Minibinder variants against an AsnC/Lrp ligand binding domain

An exposed strand beside a helix poses a mixed chemical problem. The strand offers backbone groups that need hydrogen bond partners, while the surrounding side chains range from nonpolar ones that favor burial to charged ones that are costly to take out of water. The target here, a transcription regulator AsnC/Lrp ligand binding domain-containing protein, presented such a site to a 93-residue minibinder. All structures and outcomes below were computed from a structural model, so they are plausible predictions that no measurement has checked.

Target sequence: MVLQRRRRTLIKVYVLVVAEPGSDKKVAQALREMPEVTNVHEVMGPYDVVVEFQVETMQEVPPILTERIRTVDGIESTTSLVTLPD

Starting binder sequence: SPSRIRFRFVILVLANGKTYTIASPEDVLRQARRLARELRRRGMSRRDAERFVRRVEARIEALGGRPTYEEALTFLMDAFADPEVMEALARPQ

In the starting model, the binder's first strand paired with the target strand from T78 to L84, and its third helix lay against target M58, Q59, P62, T66 and R70. Each step introduced one or more mutations into the parent, meaning the best binder design up to that point.

Step 1 was M77F, in the third helix, where the methionine had rested on target M58 and P62. Given M77F, the variant was expected to surpass the parent by a wide margin in binding the target, and it became the new parent. The phenylalanine kept those contacts and also reached target V61 and V82. Fuller coverage of this nonpolar patch may have helped in this background, although that did not establish a need for the ring.

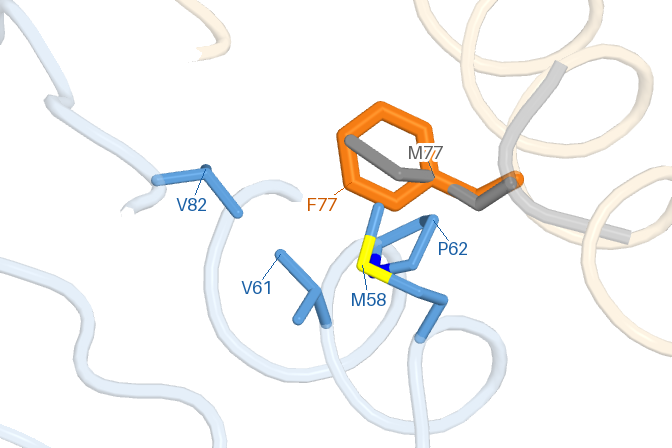
M77F is shown with target M58, V61, P62 and V82, with the old side chain in gray, the new one in orange and target residues in blue. Each close-up shows one of several predicted models, with close polar atoms joined by dashes; the description keeps to bonds found in a majority of the models.

Step 2 was F9Y, in the first strand, where the phenylalanine had touched target T79 and shared a backbone hydrogen bond with target S80. The variant behaved in the model as a binder about equivalent to the parent, which was retained. Tyrosine made the same contacts, suggesting that its hydroxyl added little.

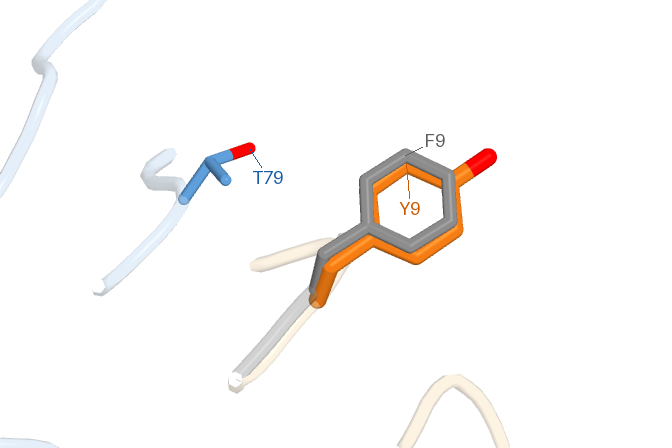
F9Y is shown beside target T79.

Step 3, F9R, replaced the same phenylalanine next to target T79 and S80. Predicted affinity increased relative to the parent, and F9R was carried forward with M77F. The arginine hydrogen bonded to target T79 and paired through its backbone with target T78 and S80. Binder F7 took over a backbone bond to target T78 from binder R6, while binder E70 lost its salt bridge to target R70. The gain may have come from adjusted strand pairing as much as from the new side chain's own contact.

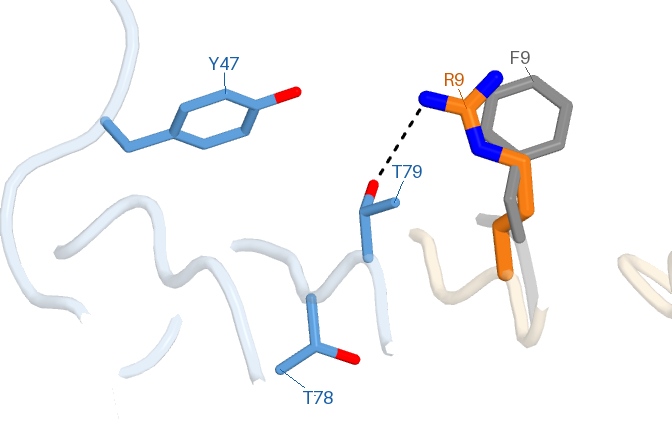
F9R is shown with target Y47, T78 and T79.

Step 4 was E70D, in the third helix. The glutamate had hydrogen bonded to target T66 and lain against the like-charged target E67. Given E70D, the variant was expected to roughly equal the parent in binding, and it was set aside. The shorter aspartate still touched target T66 and formed a salt bridge with target R70. Better charge pairing may have been offset by the loss of the hydrogen bond and of binder Y69's contact with target T66.

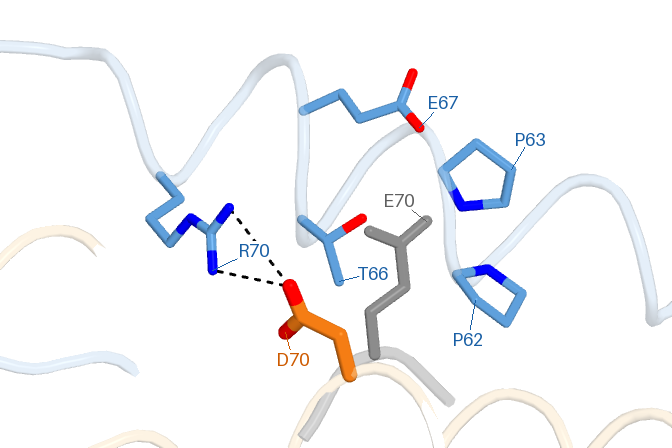
E70D is shown with target P62, P63, T66, E67 and R70.

Step 5 was F80L, farther along that helix, where the ring had contacted target M58 and L84. The variant was modelled as a binder on a par with the parent and was not kept. Leucine retained only target M58, while binder R9 and I11 settled against target T79 and binder A81 against target Q59. A smaller nonpolar side chain apparently sufficed here.

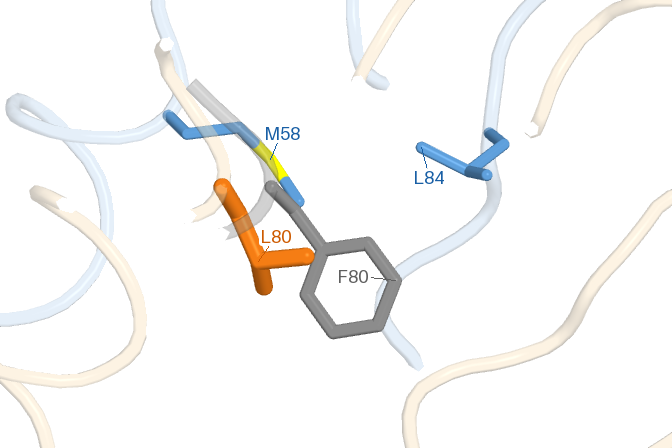
F80L is shown with target M58 and L84.

Step 6 was F7L+R9N+I11V, all in the first strand. Binder F7 had contacted target S77 and T78, R9 had bonded to target T78, T79 and S80, and I11 had lain on target L81 while pairing with its neighbors. Computed affinity about matched that of the parent, which stayed. L7 only grazed the target, but N9 kept the backbone bond to target S80 and V11 kept the isoleucine's contacts. Binder R6 picked up a backbone bond to target T78, so preserved pairing probably cushioned the changes.

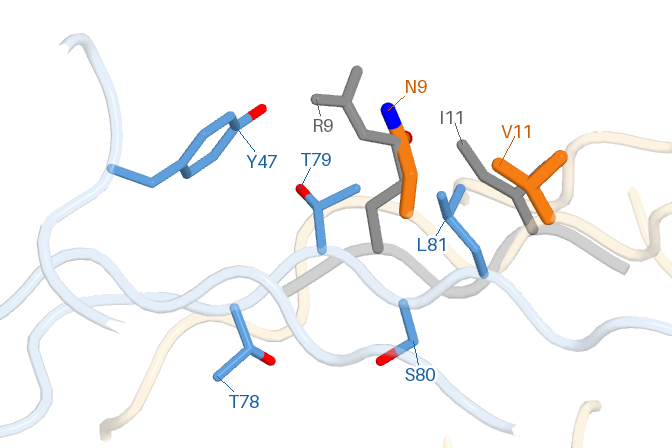
I11V and R9N are shown with target Y47, T78, T79, S80 and L81.

Step 7 was R6H+L12Q+D78T. Binder R6, in the loop before the first strand, had made a backbone bond to target E76, L12 had rested on target V82, and D78 in the third helix had brushed target Q59. Given these mutations, the variant was expected to fall far short of the parent in binding. It could not be placed reliably on the target, so its contacts were unknown. Putting polar glutamine against a valine was a plausible cost, but no mutation was tested alone.

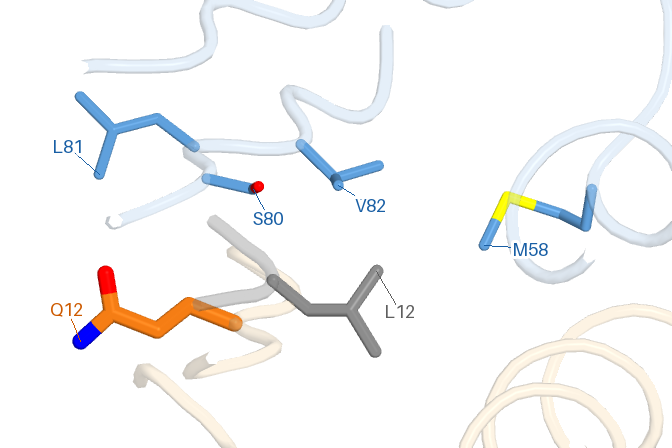
L12Q is shown with target M58, S80, L81 and V82, with the variant laid onto the parent's pose.

Step 8 was F80Y, at the ring that touched target M58 and L84. The variant behaved in the model as a compromised binder. Tyrosine reached the same residues, but binder Y69 lost its contact with target T66, and binder E70 traded its hydrogen bond there for a salt bridge to target R70. The hydroxyl may have been poorly accommodated among nonpolar neighbors, nudging the helix.

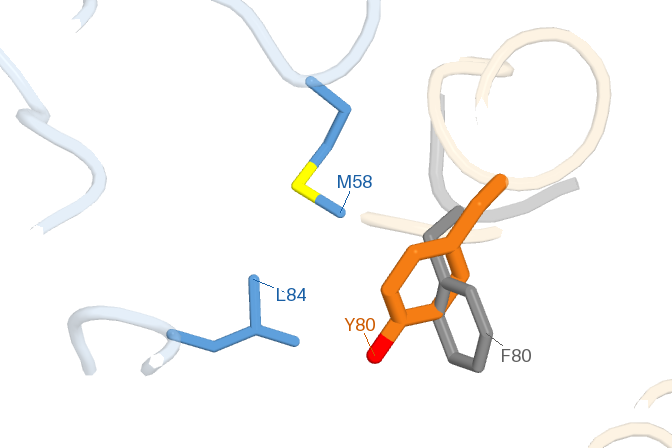
F80Y is shown with target M58 and L84.

Step 9 was F7Y+R37E+F80L. Binder F7 had contacted target S77 and T78, R37 in the first helix had no lasting target contact, and F80 had touched target M58 and L84. Predicted affinity was about level with the parent's, and nothing was carried forward. Y7 did what the phenylalanine had done, E37 stayed out of the interface, and L80 again touched only target M58. The charge reversal was probably tolerated because it lay outside the site.

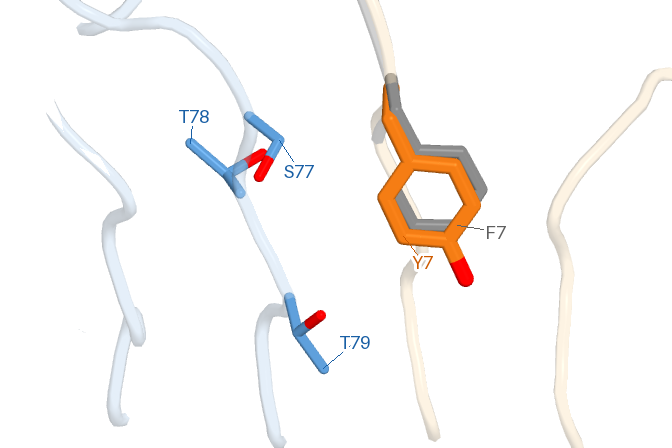
F7Y is shown with target S77, T78 and T79.

Step 10 was R4L+R8T+Y69N. Binder R4 in the loop and R8 in the strand had lightly touched target I75 and T78, respectively, and Y69 in the third helix had leaned on target T66. Given this set, the variant was expected to bind far less well than the parent. L4 made no persistent contact, T8 hydrogen bonded to the backbone of target T78, and N69 only skimmed target T66. Binder I5 also lost target S77, and R6 its bond to target E76. A loosened loop may explain the drop, though no single mutation could be blamed.

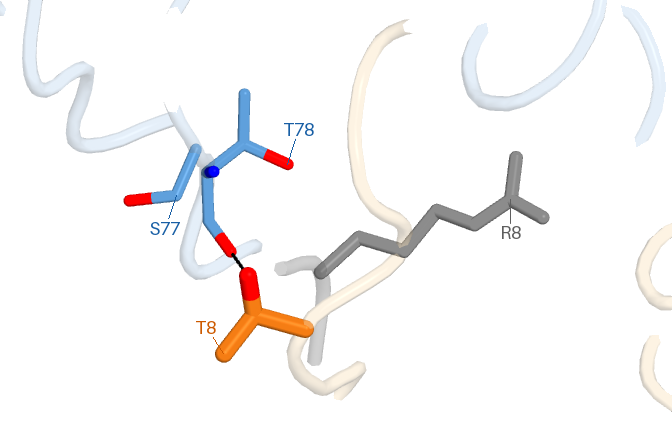
R8T is shown with target S77 and T78.

Step 11 was F77S, at the ring that covered target M58, V61, P62 and V82. The variant behaved in the model as a binder roughly equivalent to the parent, so F77 stayed. Serine touched only target M58 and P62, while binder E70 left target E67 for a salt bridge with target R70. That shift may have compensated, but the contacts did not really explain why serine held level after the large gain from M77F. The ring was evidently not indispensable in this parent.

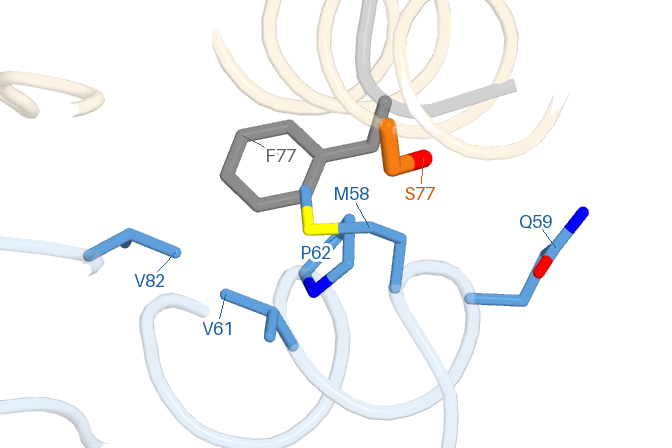
F77S is shown with target M58, Q59, V61, P62 and V82.

Step 12 was R6A+R8K+F77H. Binder R6 had paired with the backbone of target E76, R8 had grazed target T78, and F77 had covered the nonpolar patch. Computed affinity decreased sharply relative to the parent, and the model gave no dependable arrangement of the complex. Burying a polar histidine or disturbing the loop could have contributed. Step 7 had also replaced R6, but neither step isolated it.

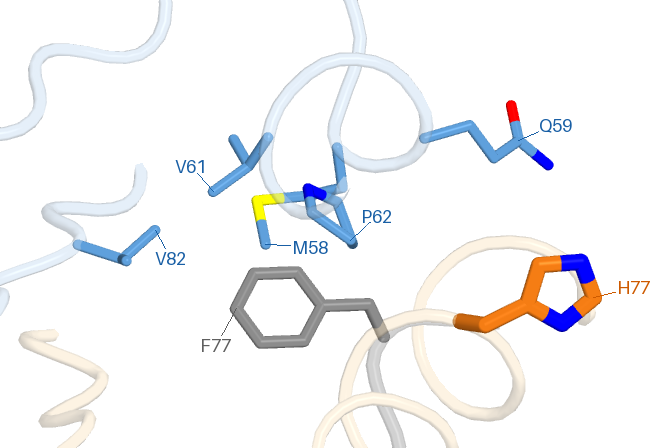
F77H is shown with target M58, Q59, V61, P62 and V82.

Step 13 was V13I, at a strand residue whose backbone paired with target V82 and L84. Given V13I, the variant was expected to bind about as well as the parent, and it was not adopted. Isoleucine kept the pairing and added contact with target L81 and T83. Both side chains are beta-branched and suit a strand, which may have mattered more than the extra surface.

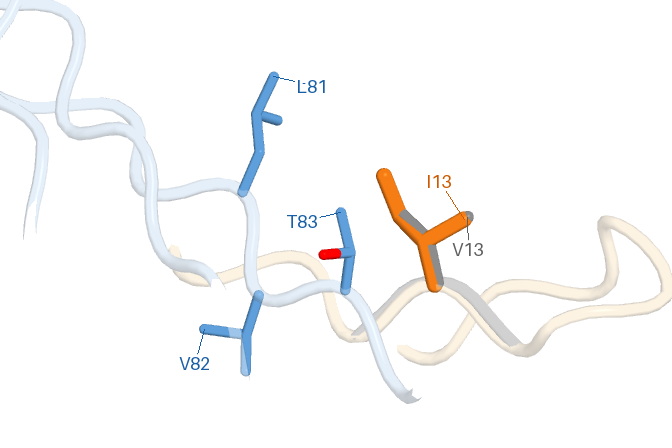
V13I is shown with target L81, V82 and T83.

Step 14 was V10R, at a strand valine that had rested on target L65. The variant was modelled as a severely compromised binder. The pose shifted, with R10 lying against target T79 and making a backbone bond to target S80. New contacts formed elsewhere, including binder M86 with target M58, but binder I5 and R6 lost their hold on target I75, E76 and S77. A long, charged side chain probably could not occupy the valine's nonpolar space.

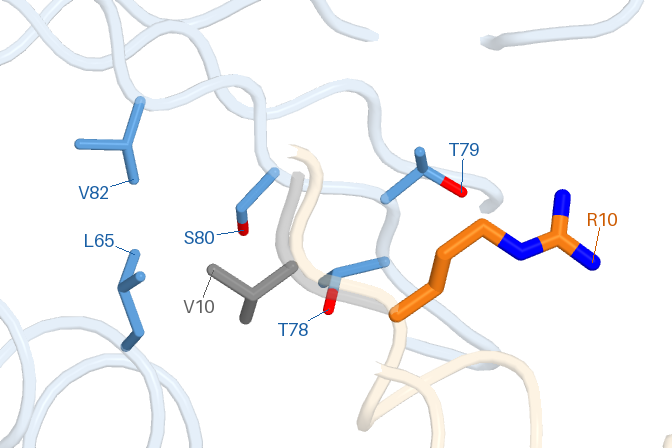
V10R is shown with target L65, T78, T79, S80 and V82.

Step 15 was I5Y+V13W+F77W. Binder I5 had lain on target I75 and S77, V13 had paired with target V82 and L84, and F77 had covered the patch around target V61. Predicted affinity fell far below the parent's. Y5 hydrogen bonded to the backbone of target I69 and R70, and W13 kept its pairing. W77 gained a backbone hydrogen bond with target Q59 but lost target V61 and V82, and binder V10 came away from target L65. Together, the larger rings may have prevented close seating.

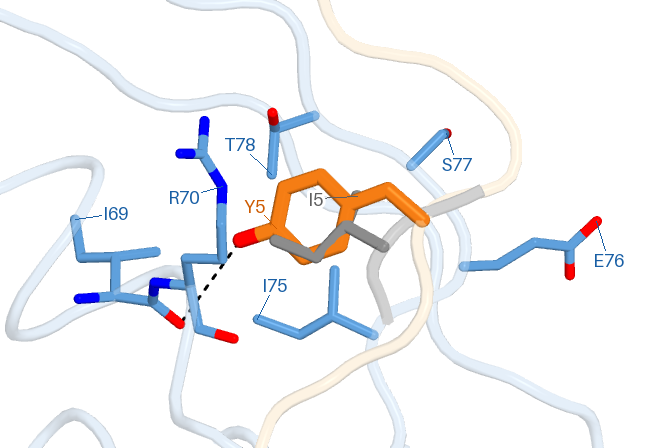
I5Y is shown with target I69, R70, I75, E76, S77 and T78.

Step 16 was I5P+R8L+V13S. Binder I5 had contacted target I75 and S77, R8 had brushed target T78, and V13 had paired with target V82 and L84. Given these mutations, the variant was expected to trail the parent in binding by a wide margin. P5 had no stable target contact, L8 lay against target R70 and T78, and S13 kept the backbone bonds. Loss of the isoleucine's packing and serine's weaker preference for strands were both possible causes.

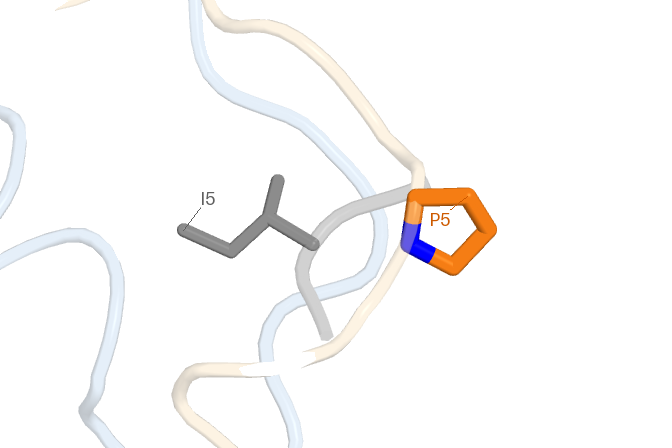
I5P is shown with the old binder laid onto the new pose, and no target residue is near enough to be drawn.

Step 17 was A15N+E70D+F80L. Binder A15, in the loop after the strand, had touched target D86, E70 had contacted target T66 and E67, and F80 had rested on target M58 and L84. The variant behaved in the model as an improved binder and became the parent. N15 only brushed target D86, D70 formed a salt bridge with target R70, and L80 stayed on target M58. Binder R9 and I11 gained packing against target T79, while V10 lost target L65 and Y69 lost target T66. E70D and F80L had each been neutral alone, so the gain presumably came from A15N or from the combination.

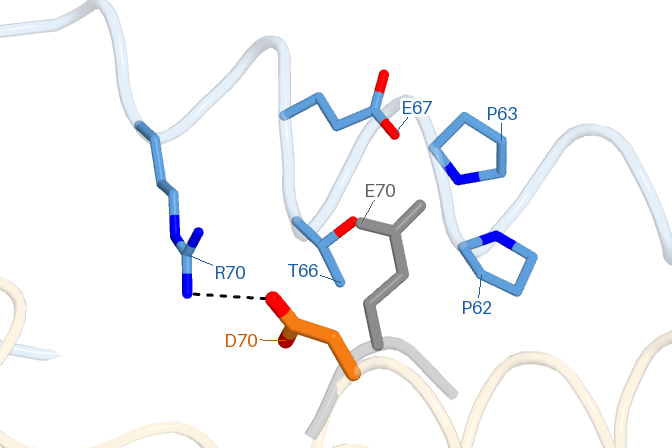
E70D is shown with target P62, P63, T66, E67 and R70.

Step 18 was F7I+R9P+D70L. Binder F7 had contacted target S77 and T78, R9 had bonded to target T78, T79 and S80, and D70 had engaged target T66 and R70. Computed affinity roughly matched that of the new parent, which was retained. I7 touched target T66, P9 kept contact with target T79 and a backbone bond to target S80, and L70 spread over target P62, P63, T66 and E67. Proline lacks a backbone NH, but binder R6 and R8 took up pairing with target T78. This may have compensated, as leucine's packing may have for the lost salt bridge.

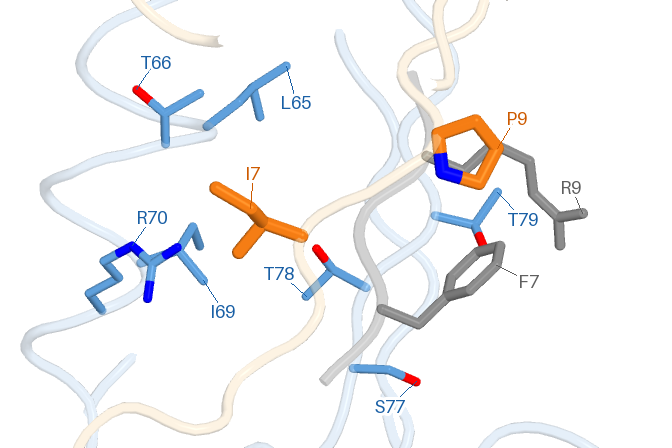
R9P and F7I are shown with target L65, T66, I69, R70, S77, T78 and T79.

The best design overall was the variant from step 17, which carried F9R+A15N+E70D+M77F+F80L. It was predicted to bind far better than the starting design, and its interface was modelled with confidence.

Final binder sequence: SPSRIRFRRVILVLNNGKTYTIASPEDVLRQARRLARELRRRGMSRRDAERFVRRVEARIEALGGRPTYDEALTFLFDALADPEVMEALARPQ

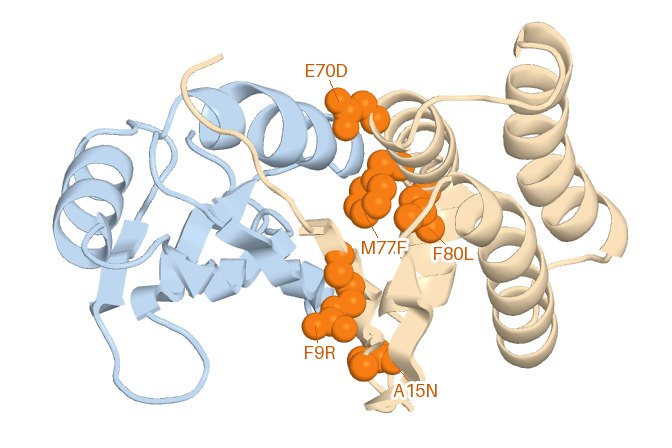
The whole final complex is shown with the target in pale blue, the binder in pale orange and the side chains that differ from the start as orange spheres.

Taken together, the predictions favored a binder whose residues 6 to 13 paired through the backbone with target E76 to L84. Side chains along this stretch had some latitude. Aromatic and aliphatic residues both served at binder position 7, and valine or isoleucine at 11 and 13. Arginine outranked the aromatics at 9, although asparagine and proline were tolerated in combinations. The best design also kept binder I5 against target I75 and S77, and binder L12 against target V82.

On the binder's third helix, the predictions favored phenylalanine over methionine at 77, facing target M58, V61, P62 and V82, with the caveat that serine later did about as well. Position 80 was best served by leucine or phenylalanine against target M58. Position 70 accepted aspartate paired with target R70, but did not require that salt bridge.

The clearest things to avoid, judging by single mutations, were arginine at binder position 10 and tyrosine at 80. Less certainly, the predictions disfavored combinations that altered the loop at binder positions 4 to 6, including those that also put polar side chains at 12 or 13 or crowded several large rings into the interface.